Researcher: The target is restriction endonuclease subunit S, from bacteria.

Target sequence: MSHINDLLNRLCPEGVERRPIGDWADLVRGHSMPKTDFTTTGVGAIHYGQIYTYYGTWTTQTISHVAAETAARLAKVNPGDLIITNTSENLNDVGKAVAWLGPQQIVTGGHASVLKHSQDPKFLAYWFQTPDFALQKRSLATGTKVIDVSAANLTKISVPLPPLDVQRAIADILDTFAKLEAELEAELRSRRAQYRHYRDELFTFREREREREREMGDHG

Starting minibinder: MDEAEELLEALLSSDSDDADDVLYSFYKLIEEAKKKGNKKLVKKILKSLINFVFDYVFGGPVN

Predicted starting complex, target first:
């Protein structure tokens, strides 16, 4: 377990500089990428809806792909970039971020912006989950039916930026705990995939079993 | 009966004098929720932990 008190000793005694995103990063708004563009293989792609429903704080793999010719017209996401949603049904969800930490360039679509920066990507992705960010985005969000926080407005968000080694240390502490969540998610996905496989095999043998007894951890 | 949620609320309500002890308590809470397969509670505990760490280091939200 990391010693969080060591972080306080490594911070500047005069406090941590807070800087608007526009001063240290670039935000690139994505272009339309409907789900009908998905292919089985190709260039990795993260759709903004998947940020809400599938991805955690960071990832090294994508669950979707697009053809190379499609990717050419989409916003590029390099290792270390964040993808931040611009659009949601509600204020609490808008501005959700995922850090791309895989080795390949991938792409993203509309309703998301790519944050290009030189900070620690995990630190930033965790920081976007804080009440500090939530409070600031509240004054910058627009819309009634569909809530939007534009790339331009995101550049106004002030982020505490300690030295990179402190950023990494904070991220490492948080990752220790986030790995437990990731392990649970992976186990649940594996059990669901296994259940679907057995159901399909039983269907092929013209037999079907009831689903109630095979769904792990989902009792009502 | 959600003992883990009650422990989380007690942890969040308490005055802590050692951040590493609080982190250890969060770790135990997440482990227990994970053992029960309680995905929703694991996410809630992790969010509370993230808030704690950033608040401890930076003094919490602006203002």
């Amino acid at each position: 377990m990391s010693h969080i008190n060591d972080l306080l000793n490594r911070l500047c005694p005069e406090g941590v500089e807070r800087r608007p995103i526009g001063d240290w990063a670039d935000l690139v708004r994505g272009h339309s990428m409907p789900k009908t563009d998905f292919t089985t293989t190709g260039v990795g792609a993260i759709h903004y809806g998947q940020i809400y429903t599938y991805y955690g704080t960071w990832t090294t793999q994508t669950i979707s792909h697009v053809a190379a010719e499609t990717a050419a017209r989409l916003a590029k996401v390099n290792p270390g970039d964040l993808i931040i949603t611009n659009t949601s049904e509600n204020l609490n969800d808008v501005g959700k971020a995922v850090a791309w930490l895989g080795p390949q360039q991938i792409v993203t679509g509309g309703h998301a912006s790519v944050l290009k920066h030189s900070q620690d990507p995990k630190f930033l992705a965790y920081w976007f989950q804080t009440p500090d960010f939530a409070l600031q985005k509240r004054s910058l969000a627009t819309g009634t039916k569909v809530i939007d926080v534009s790339a331009a407005n995101l550049t106004k968000i002030s982020v505490p930026l300690p030295p990179l080694d402190v950023q990494r240390a904070i991220a490492d502490i948080l990752d220790t705990f986030a790995k437990l969540e990731a392990e649970l998610e992976a186990e649940l996905r594996s059990r669901r995939a296994q259940y679907r496989h057995y159901r399909d095999e039983l269907f092929t043998f013209r037999e079907r079993e009831r689903e109630r007894e095979r769904e792990m951890g989902d009792h009502g | 009966m959600d003992e883990a949620e009650e422990l989380l609320e007690a942890l969040l309500s308490s005055d802590s004098d050692d951040a590493d002890d609080v982190l250890y308590s969060f770790y135990k809470l997440i482990e227990e929720a994970k053992k029960k397969g309680n995905k929703k509670l694991v996410k809630k505990i992790l969010k509370s932990l993230i808030n704690f760490v950033f608040d401890y280091v930076f003094g919490g939200p602006v203002n």

Modeller: All structures and binding effects discussed here are computed predictions, not experimental measurements.

Researcher: What does K34P+F54H+V62A do to the binder?

Modeller: The modelled interaction gets much weaker, and the variant cannot be placed reliably. In the baseline, binder K34 forms a salt bridge with target E183, while F54 sits among target F123, Y126, W127, T130, I170 and L174. Proline removes the charge and may disrupt helix 2, and histidine is polar for such a greasy pocket. Either could be responsible. V62 has no stable contact to lose.

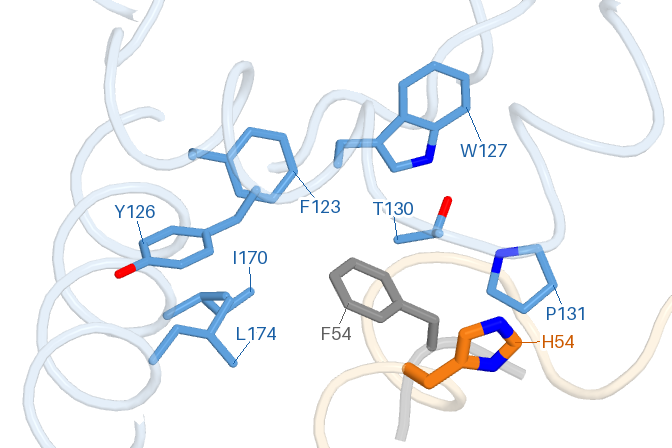
F54H near target F123, Y126 and W127, with the old side chain gray, the new one orange and target residues blue. Here and below, any dashes link polar atoms that lie close in one sampled model; a bond that most other predictions lack is treated as absent in the text.

Researcher: And L23A+L49E+V62A?

Modeller: Predicted binding is about the same, so the baseline stays. Binder L23 rests against target I4, I173 and F177, whereas alanine only grazes M1 and F177. Glutamate at 49 keeps the leucine's contact with F177. Binder A19 and D20 pick up target M1, which may offset the losses.

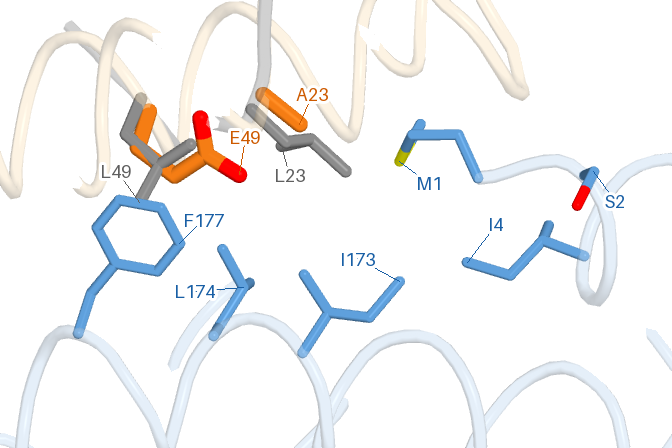
L23A+L49E with target M1, I4, I173 and F177.

Researcher: What about F26M+F54Y+V62K?

Modeller: By the score it is level with the baseline and is not adopted. Tyrosine at 54 keeps the phenylalanine's neighbours and adds hydrogen bonds to the backbone of target F123 and W127. The pocket seems to accept a hydroxyl that finds partners, though the variant gains nothing overall. Binder position 26 still only brushes target F177, and 62 stays uninvolved.

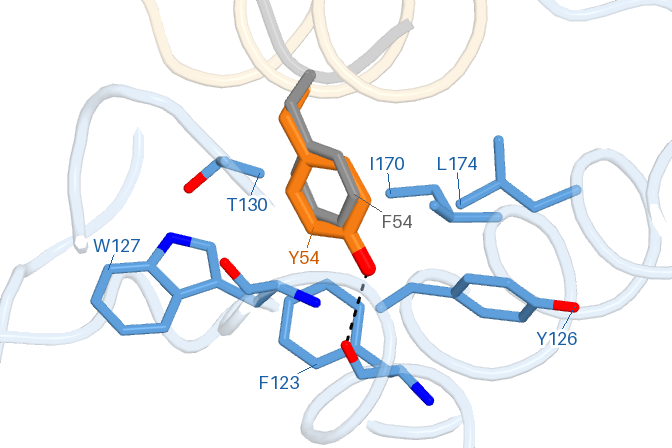
F54Y among target F123, Y126, W127 and L174.

Researcher: How does A19L+K43W+F54Y fare?

Modeller: It is predicted to weaken binding greatly, with no dependable placement. Since F54Y is tolerated in the previous variant, suspicion falls on the other mutations. Binder A19 lies against target I4, where leucine may be too large. K43 sits at the edge of target E181 and E185, an acidic patch that should suit lysine better than tryptophan.

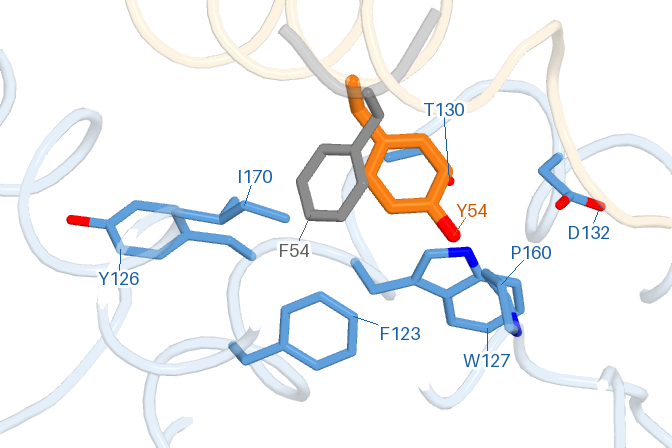
F54Y laid onto the baseline's pose, with target F123, Y126 and W127.

Researcher: What happens with V42N+F58I?

Modeller: This variant is far inferior by the score. Binder F58, in helix 3, spans target V16, F123, P160, P162 and I170, but isoleucine reaches only P160. Asparagine at 42 keeps the valine's contacts with target E181 and L184, though it is more polar and less suited to a helix. The underfilled pocket at 58 is a plausible cause, but neither mutation appears alone.

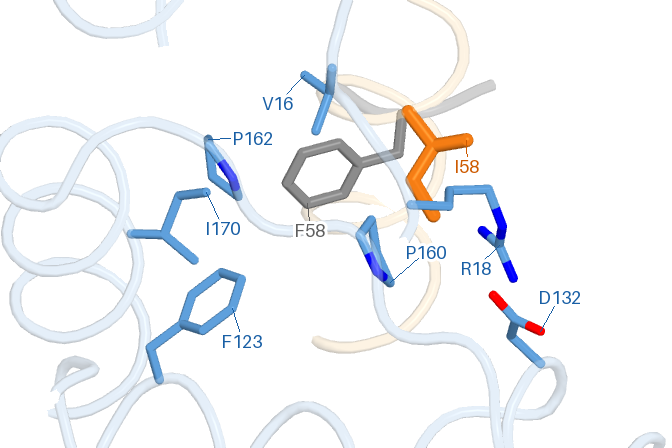
F58I with target V16, F123, P160, P162 and I170.

Researcher: And I30Q+K34E+F54H?

Modeller: The modelled interaction becomes far weaker, and the binding position is uncertain. Glutamine replaces binder I30, a hydrophobic partner of target F177 and L180. K34E puts a negative charge beside target E183 in place of a salt bridge, and histidine again replaces the enclosed F54. Each could hurt, and their effects cannot be separated.

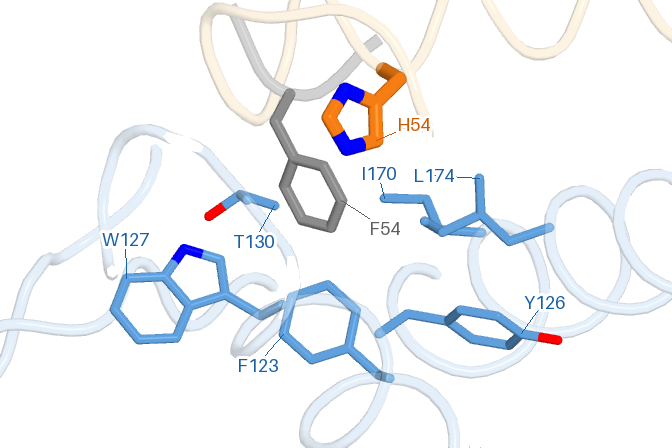
F54H with target F123, Y126, W127 and I170.

Researcher: What about K39L+V57N?

Modeller: It is predicted to strengthen binding and becomes the baseline. Binder position 39, in helix 3, gives up its salt bridge with target E185, but leucine still touches E185 and L188 and adds L184. Binder K43 now pairs with target E181. Asparagine at 57 keeps target I170 and trades I4 for L8, while binder A19 and D20 engage target M1. Better hydrophobic cover at 39 may help, as may the rearranged contacts at the target's N-terminus.

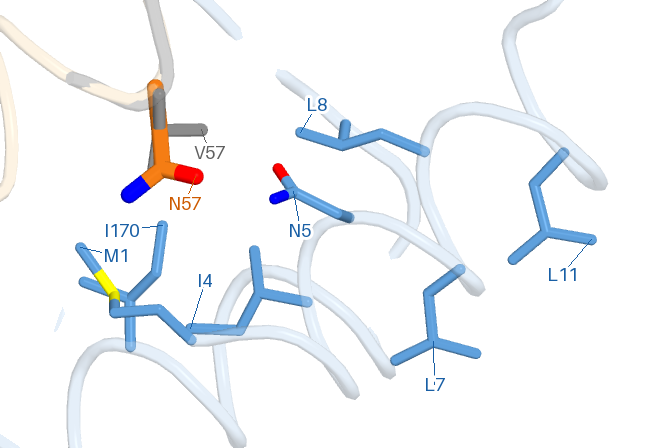
V57N with target M1, I4, L8 and I170.

Researcher: How does A19G+Y27R+L49V compare with that?

Modeller: The modelled interaction gets stronger, and all three mutations carry forward. Binder Y27, in helix 2, lies against target F177 and L180. Arginine keeps F177 and hydrogen-bonds to T176, including its backbone, so it offers both a long nonpolar stem and a polar tip. Valine at 49 retains target F177 but loses L174, and glycine at 19 only skims M1. Binder F26, F52 and V53 gain contacts with target F177, M1 and I170 respectively. The smaller side chains may let these neighbours settle in, so arginine cannot take sole credit.

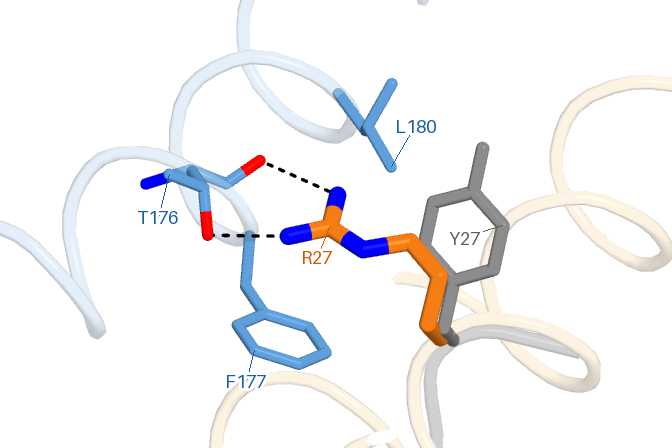
Y27R with target T176, F177 and L180.

Researcher: What does L46V+G60L do?

Modeller: Predicted binding hardly moves, and the baseline stands. Binder L46 touches target F177, A178 and E181, while the shorter valine keeps only F177. Leucine at loop position 60, where glycine has no steady partner, just reaches target P131 and D132. Binder I30 regains target L180, perhaps compensating.

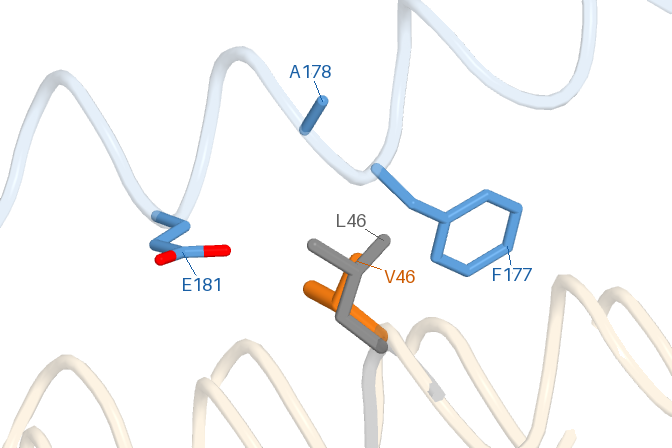
L46V with target F177, A178 and E181.

Researcher: And N38I+V49F+N57F?

Modeller: The modelled interaction weakens sharply. Yet phenylalanine at 49 adds target I173 and L174, and at 57 it adds M1 and I4. Meanwhile binder R27 loses its hydrogen bonds to target T176, and L23 loses target I173. The bulky rings may displace helix 2, so extra contact need not mean a better fit. Loop position 38 stays on the fringe of target L184.

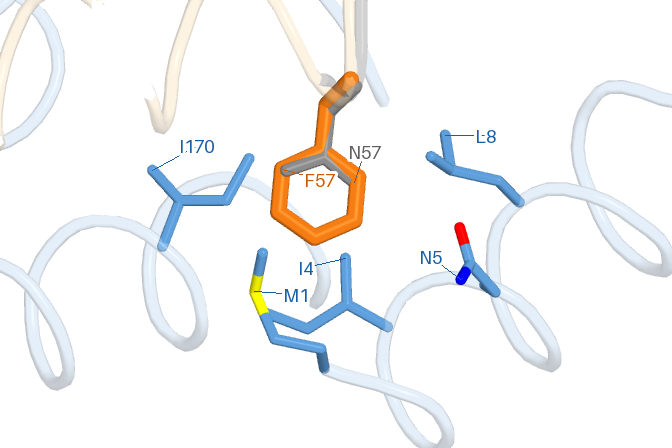
N57F with target M1, I4, L8 and I170.

Researcher: What about N38D+G60L?

Modeller: It scores much like the baseline and is not kept. Aspartate at 38, like asparagine, scarcely reaches target L184, and leucine at 60 finds no lasting partner. Both binder loop positions seem too peripheral to matter much.

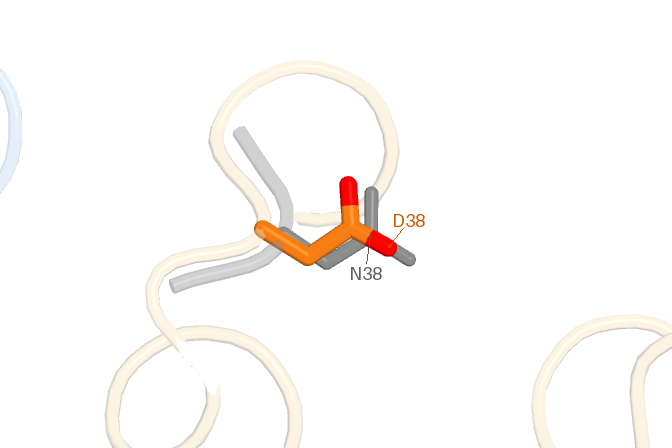
N38D, with no target residue close enough to be drawn.

Researcher: And E31M+L41A+G60L?

Modeller: Predicted binding is essentially unchanged, so the baseline holds. Binder position 31 only brushes target L180 before and after, and 41 makes no stable contact. Here L60 does settle against target P131 and D132, and binder K47 hydrogen-bonds to the backbone of target Q129. However, binder R27 loses part of its hold on target T176, so the changes may cancel.

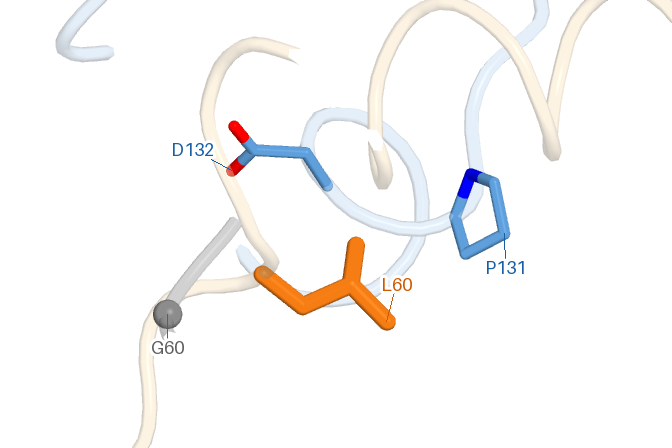
G60L with target P131 and D132, the old binder laid onto the new pose.

Researcher: How does L46V+Y56W do?

Modeller: It is neither superior nor inferior by the score, and is left aside. Valine at 46 again gives up target A178 and E181, while tryptophan at 56 lies against target M1 as tyrosine does. Binder I30 and P61 gain contacts, but R27 loosens from target T176.

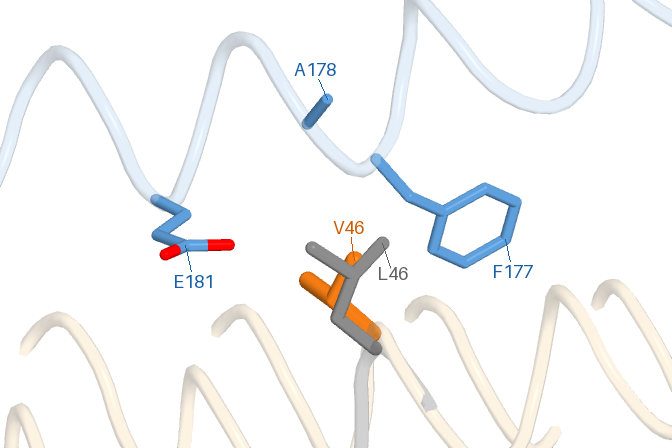
L46V beside target F177, A178 and E181.

Researcher: What about A4V+N51A+Y56W?

Modeller: This variant is superior by the score and becomes the baseline. The contacts do not explain why: binder position 4, in helix 1, has no steady target partner, 51 still touches target P131, and 56 still touches M1. Alanine favours a helix more than asparagine does and may suit the nonpolar proline ring, but that is an inference. Y56W brings no net gain alongside L46V, so its own contribution is unclear.

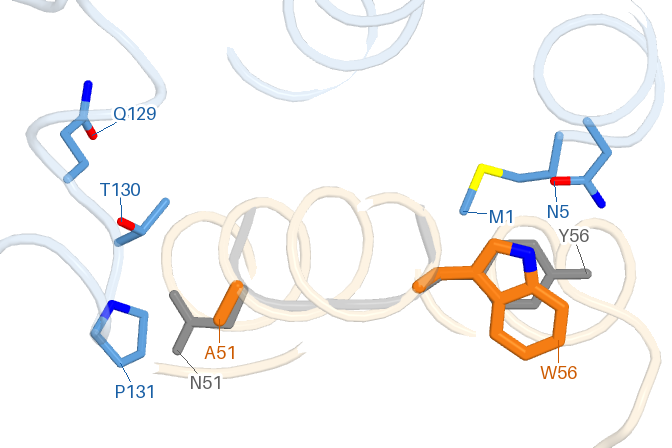
N51A+Y56W with target M1 and P131.

Researcher: And L39M+K47S?

Modeller: The modelled interaction stays about as strong, and the baseline is retained. Methionine at 39 covers target L184, E185 and L188 just as leucine does, suggesting that either hydrophobic side chain serves. Serine at 47 drops a marginal contact with target Q129, and binder K43 loses its salt bridge with target E185 at no evident net cost.

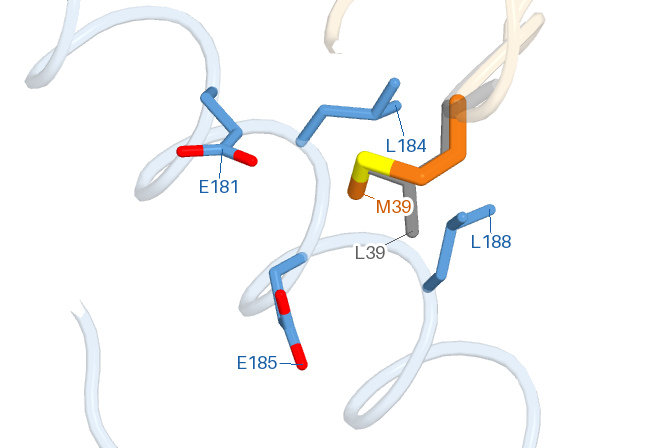
L39M with target L184, E185 and L188.

Researcher: What does D20E+I50D+F52N do?

Modeller: It is predicted to weaken binding severely, and no trustworthy arrangement emerges. In the baseline, binder D20 hydrogen-bonds to target S2 and the backbone of M1, I50 nestles against target Y126, Q129 and L174, and F52 touches M1. Aspartate at 50 would put a charge into a largely hydrophobic site. Asparagine at 52 removes an aromatic contact, and the longer glutamate may misalign the hydrogen bonds. Any of these could contribute.

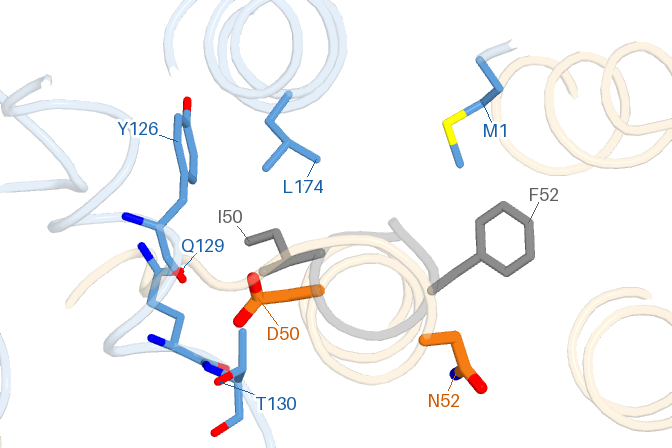
I50D+F52N laid onto the baseline's pose, with target M1, Y126, Q129 and L174.

Researcher: And E32R+N38D?

Modeller: Predicted binding remains about level, so the baseline stays. Binder position 32, in helix 2, has no stable target contact with either charge, and 38 again only grazes target L184.

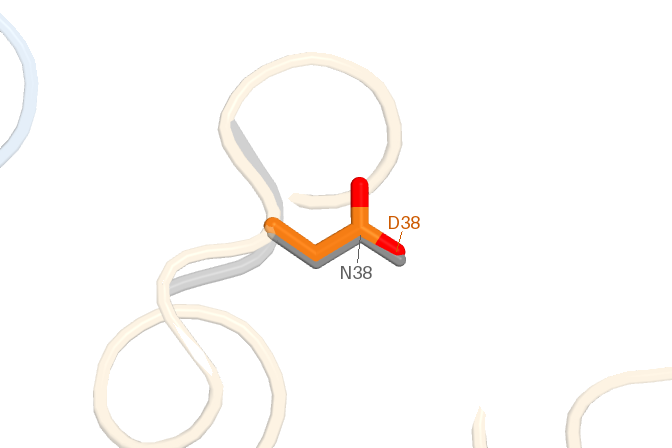
N38D, with no target residue near enough to show.

Researcher: Which design is best overall?

Modeller: The one carrying A4V+A19G+Y27R+K39L+L49V+N51A+Y56W+V57N. It is far superior to the start by the score, and its interface is predicted with confidence.

Final sequence: MDEVEELLEALLSSDSDDGDDVLYSFRKLIEEAKKKGNLKLVKKILKSVIAFVFDWNFGGPVN

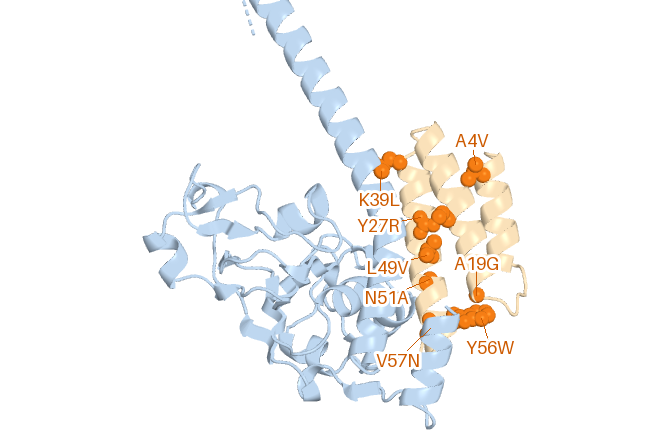
The final complex, with the target pale blue, the binder pale orange and side chains that differ from the start as orange spheres.

Researcher: What does this target want from a binder?

Modeller: The predictions favor a hydrophobic core carried by binder helix 3. It needs phenylalanine or tyrosine at 54 for the pocket around target F123, Y126 and W127, phenylalanine at 58 toward V16, P160 and P162, and isoleucine at 50 against Y126 and L174. Binder L23, F26, I30, L46 and V49 surround target F177, with some tolerance at 23, 26, 46 and 49. Leucine or methionine at 39 covers target L184 and L188, while binder F52, V53 and W56 meet target M1.

Around that core, the favored design has matched polar partners: binder D20 with target M1 and S2, R27 with T176, and K34 and K43 with the acidic E183, E181 and E185. Binder positions 32, 38, 60 and 62 appear to offer little.

The predictions argue against histidine at 54, a charge at 50, a smaller side chain at 58, proline or an acid at 34, added bulk at 19 and 43, and large rings at 49 and 57 together. Each warning comes from combined mutations, so it marks a likely risk rather than an isolated cause.